# Interface mutations in a minibinder directed at a bacterial VOC family protein

The binder covers a surface of a bacterial VOC family protein made up of an exposed β-strand edge and an adjoining hydrophobic patch bordered by charged residues. In the starting design, a 92-residue minibinder, the first strand pairs with that edge and the first helix lies across the patch.

Target sequence: ATDSGTFHDFTFTPGVSMIVSCRDQEEIDRYWAGLSAVPEAERCGWCVDRWGVSWQVVPYNIAELMADAATRDKILHMGKIDLTKL

Starting binder sequence: MDKEAIADKAAAAAARLAKLRRDDLDDGEVFYVTLHTDEFTMRMTIKKESKGHYKVEMEGEPKGGSPVSKEEIDELQKLLKRKLKEELKKLN

Modelled complex:
């Protein structure tokens, strides 16, 4: 990363994020396509938009999904969350 | 916390999300976006009432043990709500 563009030119970090709760895979796909701009930042439903804002693009029932160890493990190895692979 | 900077960025981000849904939301539909930090959350409910008209509700909550007071969160909530409404007007 270059130092000239990284002086925290935004206040959003992994500890500060915007969360959008999605009803289904179509919403996940739509928001992800419109928001994710940094491929290397894609992890576990997280992405970074071109303004440097961190997003969590997650299904509405993410807490329930993460409570199951096997499901959680699958999600932890995804970029964009794909409900068809759970 | 720098309330102005947080409010500016969060309002712009939420409005960009609204823009992504502008053409496929029916009147009366809502979407939800949350500003999440280690110290508090700010839940935003955005309802499309009609073409170019949005209703915004917000609820901010401190996290347990947070140094951020409810009063600071209330101030941020008012500021963020105002800025988000301004941004939503620009969509139409």
């Amino acid at each position: 990363a270059t130092d000239s563009g990284t002086f925290h030119d935004f206040t959003f970090t992994p500890g500060v994020s915007m969360i959008v709760s999605c009803r289904d895979q179509e919403e996940i796909d739509r928001y992800w396509a419109g928001l994710s701009a940094v491929p290397e930042a894609e992890r576990c439903g997280w992405c970074v938009d071109r303004w440097g804002v961190s997003w969590q693009v997650v299904p509405y029932n993410i807490a329930e999904l993460m409570a199951d160890a096997a499901t959680r493990d699958k999600i932890l190895h995804m970029g964009k969350i794909d409900l068809t692979k759970l | 916390m720098d309330k102005e900077a947080i409010a500016d960025k969060a309002a712009a981000a939420a409005a960009r999300l609204a823009k992504l849904r502008r053409d496929d939301l029916d009147d009366g539909e809502v979407f939800y976006v949350t500003l999440h930090t280690d110290e508090f959350t700010m839940r935003m409910t955005i309802k499309k009432e009609s073409k170019g008209h949005y209703k915004v509700e917000m609820e901010g909550e401190p996290k347990g043990g947070s140094p951020v007071s409810k009063e600071e969160i209330d101030e941020l909530q008012k500021l963020l709500k105002r800025k988000l409404k301004e941004e939503l007007k620009k969509l139409n």

All structures and all effects on binding are computational estimates, not measurements. Each candidate is made from, and compared with, the reference, meaning the best design up to that point. Mutations are always in the binder.

## R16L

Within the binder, the R16L change greatly decreases predicted affinity for the target. Arg16, in the first helix, forms a salt bridge with target Asp49 and rests against target Trp51. Leucine keeps the tryptophan contact and reaches target Leu35, but cannot pair with the carboxylate. The added nonpolar contact appears to be a poor exchange for the salt bridge.

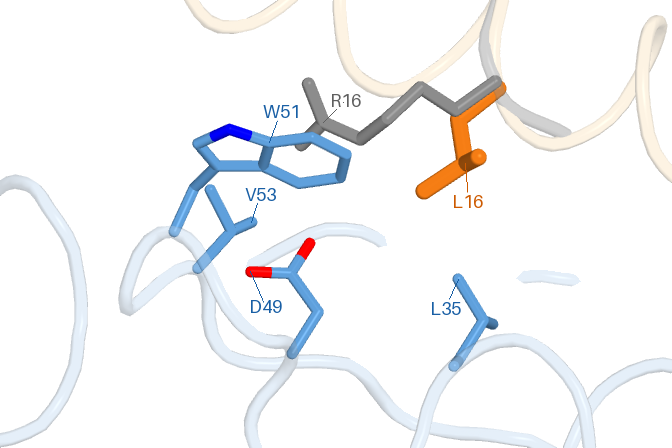
R16L beside target Leu35, Asp49, Trp51 and Val53, with the old side chain in gray, the new one in orange and target residues in blue. Throughout, dashed lines are the polar contacts of just the one model drawn; a bond that most other predictions lack is treated as absent in the text.

## I6V+D38M

Computed affinity following I6V+D38M turns out essentially unchanged, and the pair is not retained. Helix position 6 makes no lasting target contact with either side chain. In the loop after the first strand, Asp38 has a backbone hydrogen bond to target Gly15, whereas Met38 only grazes target Thr13. Binder Thr34 meanwhile gains packing against target Ile19. These changes may be minor or may offset each other.

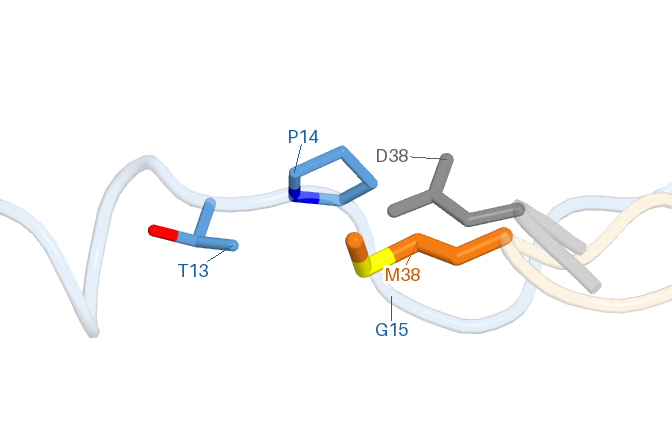
D38M with target Thr13, Pro14 and Gly15.

## A14M

It seems from the prediction that A14M, when placed in the reference, is unfavorable to binding. Ala14 in the helix scarcely reaches target Met18, while methionine packs against it. However, binder Ala10 loses its own contact with Met18, binder Leu17 loses target Leu35, and binder Arg21 moves away from target Arg30. The longer side chain may disturb the seating of the helix.

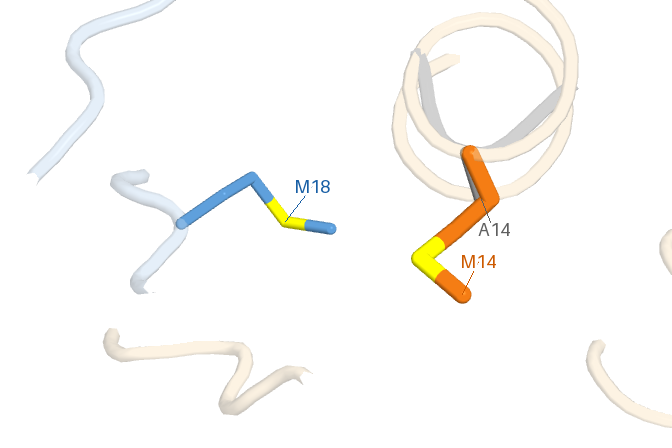
A14M next to target Met18.

## L17Q

Compared with the reference, the L17Q variant is predicted to bind much more weakly. Leu17 projects from the helix into the hydrophobic patch, touching target Val20, Tyr31, Leu35 and Trp55. Glutamine retains only Leu35 and Trp55. A likely cost is the burial of a polar amide among largely nonpolar neighbors, with no hydrogen bond to the target in return.

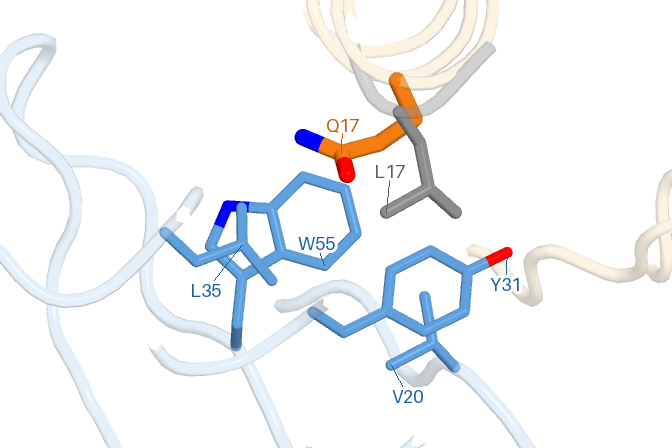
L17Q among target Val20, Tyr31, Leu35 and Trp55.

## R16V

The R16V change decreases the binder's modelled affinity for the target. Like leucine at this position, valine preserves contact with target Trp51 and gives up the salt bridge to target Asp49. A new backbone hydrogen bond between binder Tyr32 and target Ser21 does not make up the difference. Together, the two replacements suggest that the charge of Arg16 matters.

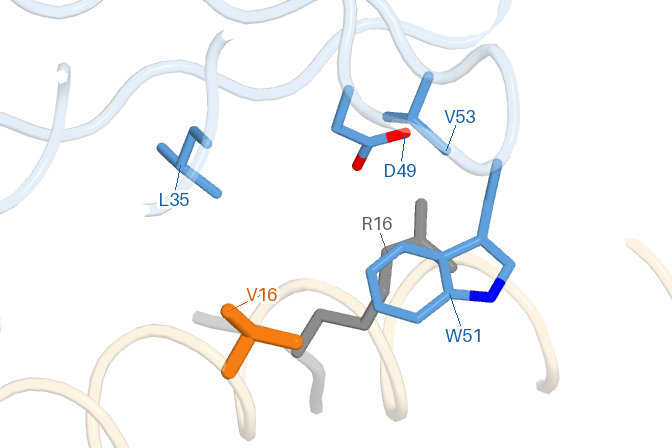
R16V with target Leu35, Asp49, Trp51 and Val53.

## K9Y

Predicted affinity following K9Y turns out higher, and this candidate becomes the reference. Lys9, early in the helix, lies against target Phe10. Tyrosine instead engages target Val16, Met18 and Val53, and its broad ring plausibly covers these nonpolar strand residues better than a flexible, charged chain can. Elsewhere, binder Arg21 gains packing with target Arg30, and binder Tyr32 forms the backbone bond to target Ser21.

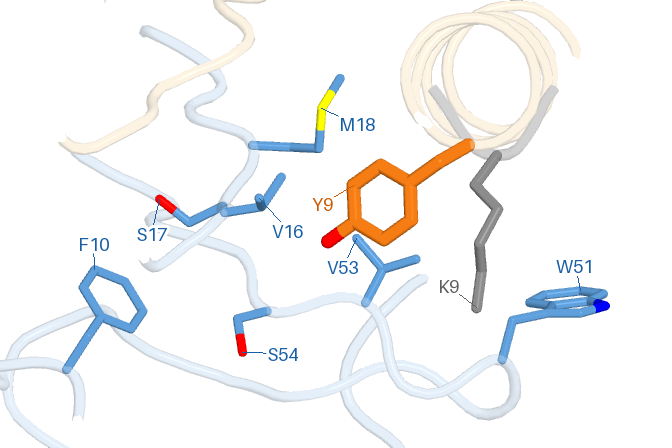
K9Y with nearby target residues, including Phe10, Val16, Met18 and Val53.

## Y32V+H36N

Placed in the reference, Y32V+H36N appears favorable to binding in the model, and both mutations are carried forward with K9Y. Both lie in the pairing strand and preserve its backbone hydrogen bonds, from position 32 to target Ser21 and from position 36 to target Ser17.

Val32, whose β-branched shape generally suits strands, adds contact with target Tyr60. Asn36 packs against target Ile19 as histidine does, and adds a further hydrogen bond to Ser17. The backbone bond from binder Asp38 to target Gly15, seen in the starting design, is also recovered. Neither mutation is tested alone, so the gain belongs to the pair.

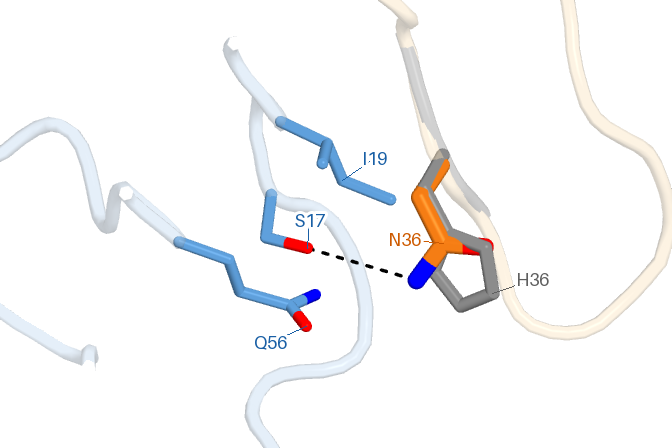
H36N with target Ser17, Ile19 and Gln56.

## L20V+F31K

Against the new reference, the L20V+F31K variant is expected to bind far more weakly. Leu20 reaches from the helix to target Gly34 and Leu35, whereas the shorter valine makes no stable contact. On the strand, Phe31 only brushes target Tyr31, and Lys31 hydrogen-bonds to it. Binder Asp24 also loses packing against target Arg30. Both the lost reach and a new charge beside the hydrophobic patch could contribute.

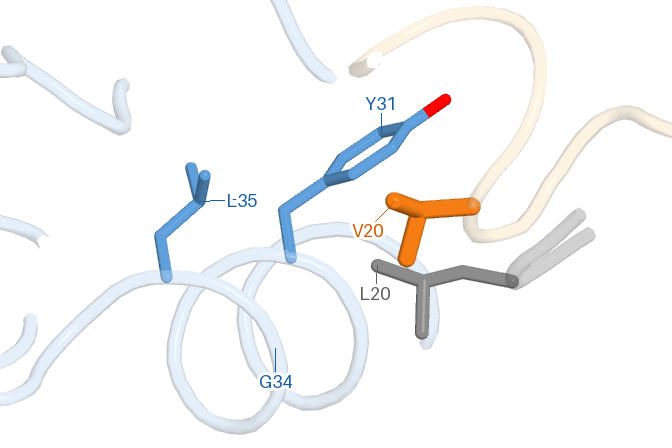
L20V with target Tyr31, Gly34 and Leu35.

## L35Y

Within the binder, L35Y does not appreciably alter predicted affinity and is not kept. Binder Leu35, on the strand, contacts target Met18, and tyrosine extends this to target Val16. In exchange, binder Ala10 loses Met18 and binder Asp38 loses its backbone bond to target Gly15. The ring seems to fit, but at its neighbors' expense.

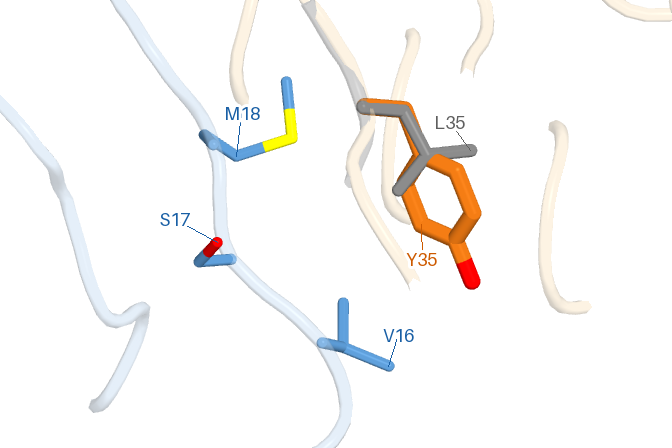
L35Y with target Val16, Ser17 and Met18.

## D26P

Modelled affinity following D26P is about the same, so the reference stands. This loop position has no persistent target contact as either aspartate or proline. The loop apparently tolerates both the loss of a charge and a more restricted backbone.

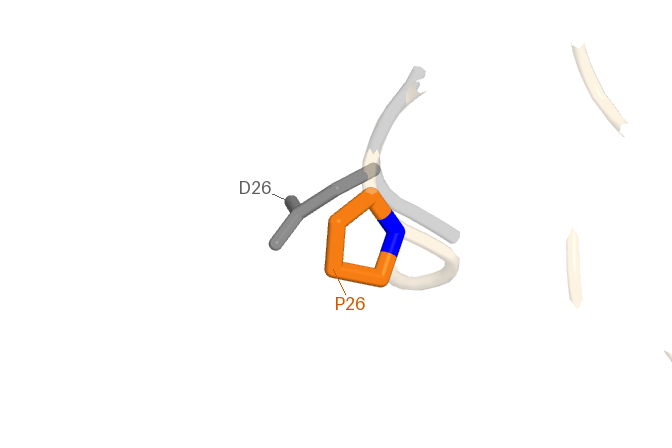
D26P, with no target residue near enough to be drawn.

## Y9L+L17W

In the reference, Y9L+L17W is predicted to be strongly unfavorable to binding. Leu9 makes only glancing contact with target Val16 and Val53 and no longer covers target Met18. Trp17 retains target Val20, Tyr31 and Trp55 but loses Leu35. On the binder strand, Val33 shifts from target Trp55 to Met18, and Val32 loses its backbone bond to target Ser21. The bulky indole may displace the strand, although its effect cannot be separated from the removal of Tyr9.

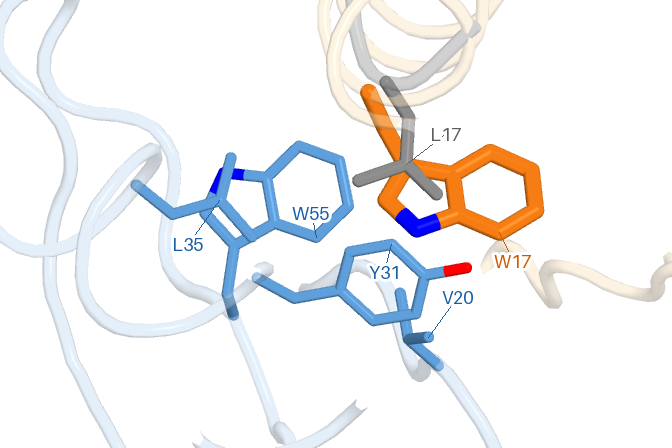
L17W among target Val20, Tyr31, Leu35 and Trp55.

## D24S

The D24S variant and the reference are computed to bind about equally, and Asp24 stays. This loop aspartate packs against target Arg30 and forms a salt bridge with it, while serine hardly reaches it. Unlike the salt bridge of binder Arg16, this one seems dispensable, perhaps because water competes effectively for charges at the rim.

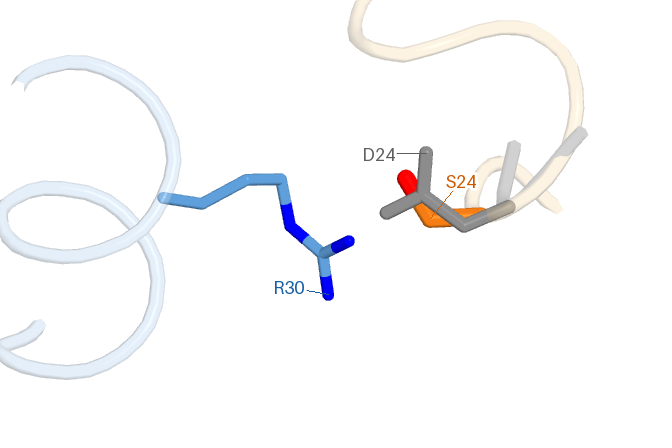
D24S beside target Arg30.

## L17V+D38L

The L17V+D38L change leaves the binder's expected affinity essentially unaltered and is not adopted. Val17 keeps target Tyr31 and Trp55 but loses Val20 and Leu35. Leu38 maintains the backbone bond to target Gly15 and also packs against that residue. A smaller side chain may be acceptable at position 17 provided it is nonpolar, or the new loop contact may conceal a loss.

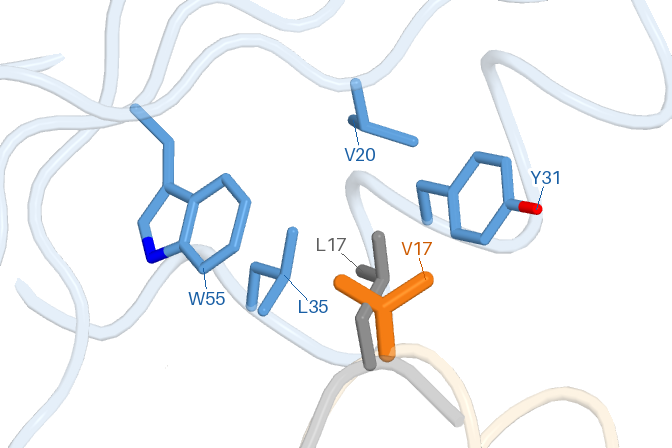
L17V among target Val20, Tyr31, Leu35 and Trp55.

## V33M

Predicted affinity following V33M turns out much lower. Val33 points from the pairing strand onto target Trp55, whereas methionine contacts target Met18 and Val20. Binder Ala10 and Asp24 lose their packing with target Met18 and Arg30, respectively, and binder Asn36 loses its extra hydrogen bond to target Ser17. Such dispersed losses suggest that the long side chain shifts the overall fit.

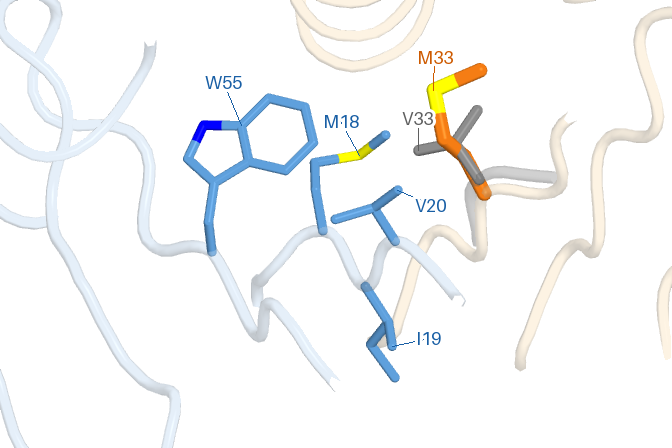
V33M with target Met18, Ile19, Val20 and Trp55.

## V33S

It seems that V33S, when placed in the reference, is highly unfavorable to modelled binding. Serine hydrogen-bonds to the backbone of target Ile19 but gives up target Trp55. The binder also loses the Ala10 contact with target Met18, the Val32 backbone bond to target Ser21 and the extra Asn36 bond to target Ser17. With both a longer and a smaller, polar residue disfavored, position 33 probably depends on valine's compact, branched, nonpolar shape.

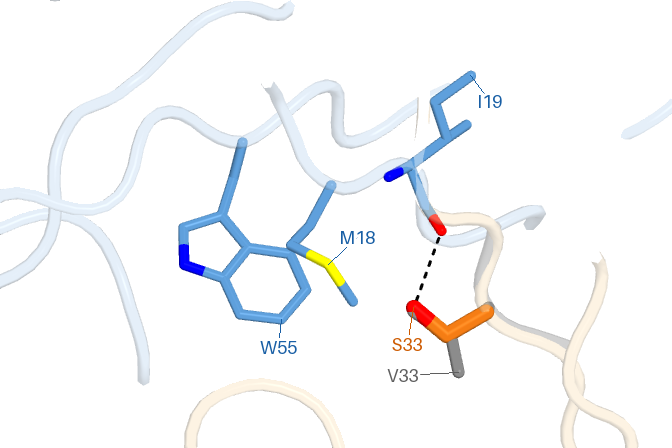
V33S with target Met18, Ile19 and Trp55.

## R21L

Relative to the reference, the R21L variant binds more weakly in the prediction. Arg21, late in the helix, forms a salt bridge with target Glu27 and both hydrogen-bonds to and rests on target Tyr31, although it lies near the like charges of target Arg23 and Arg30. Leucine offers only packing against Arg30 and Tyr31. The polar interactions appear to be worth more than relief from repulsion.

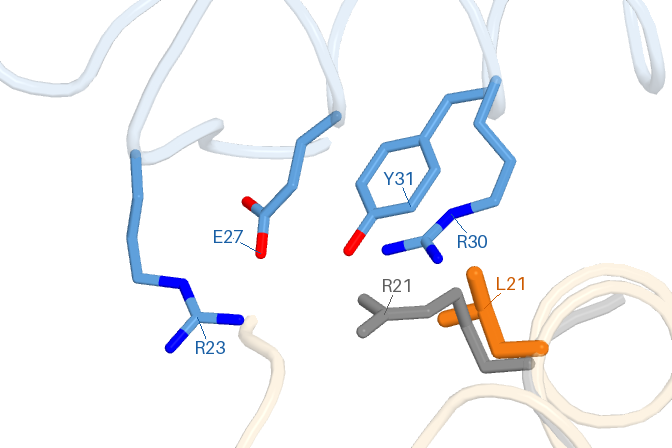
R21L with target Arg23, Glu27, Arg30 and Tyr31.

## T37W

Within the binder, T37W decreases computed affinity for the target. Thr37, at the end of the pairing strand, contacts target Val16, and the much larger tryptophan finds no additional partner. The contacts do not explain the decrease.

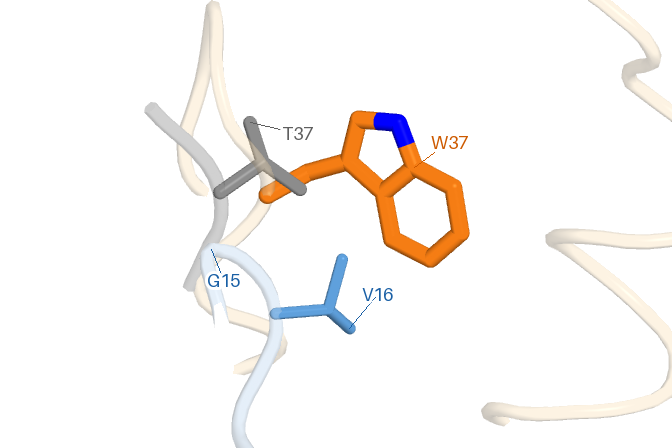
T37W with target Gly15 and Val16.

## K9Y+Y32V+H36N and the preferences of the target

The best design overall carries K9Y+Y32V+H36N. It is predicted to bind far better than the starting design, and its interface is modelled with confidence.

Final binder sequence: MDKEAIADYAAAAAARLAKLRRDDLDDGEVFVVTLNTDEFTMRMTIKKESKGHYKVEMEGEPKGGSPVSKEEIDELQKLLKRKLKEELKKLN

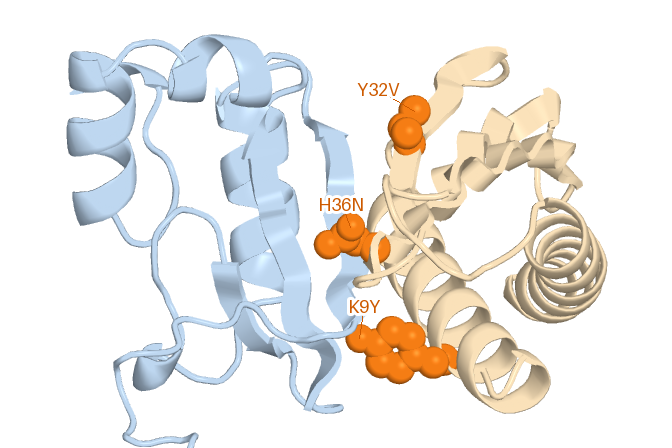
The final complex, with the target in pale blue, the binder in pale orange and the side chains changed by K9Y+Y32V+H36N as orange spheres.

The predictions favor a binder that pairs a strand with the target edge from Gly15 to Ser21 while a helix covers the neighboring patch. On the binder strand, they favor compact, nonpolar Val33 against target Trp55, together with the combination of Val32 and Asn36. On the helix, they favor an aromatic residue at position 9, a small one at 14, an aliphatic one at 17 and probably the reach of leucine at 20. Arginines at 16 and 21 complement target Asp49 and Glu27, whereas loop positions 24, 26 and 38 appear tolerant of the changes tried.

The predictions argue against trading either arginine for an aliphatic residue, placing polar groups at 17 or 33, and adding bulk at 14, 33, 37 or possibly 17. On this surface, a new contact tends to bring no predicted benefit when it displaces existing helix packing or strand pairing.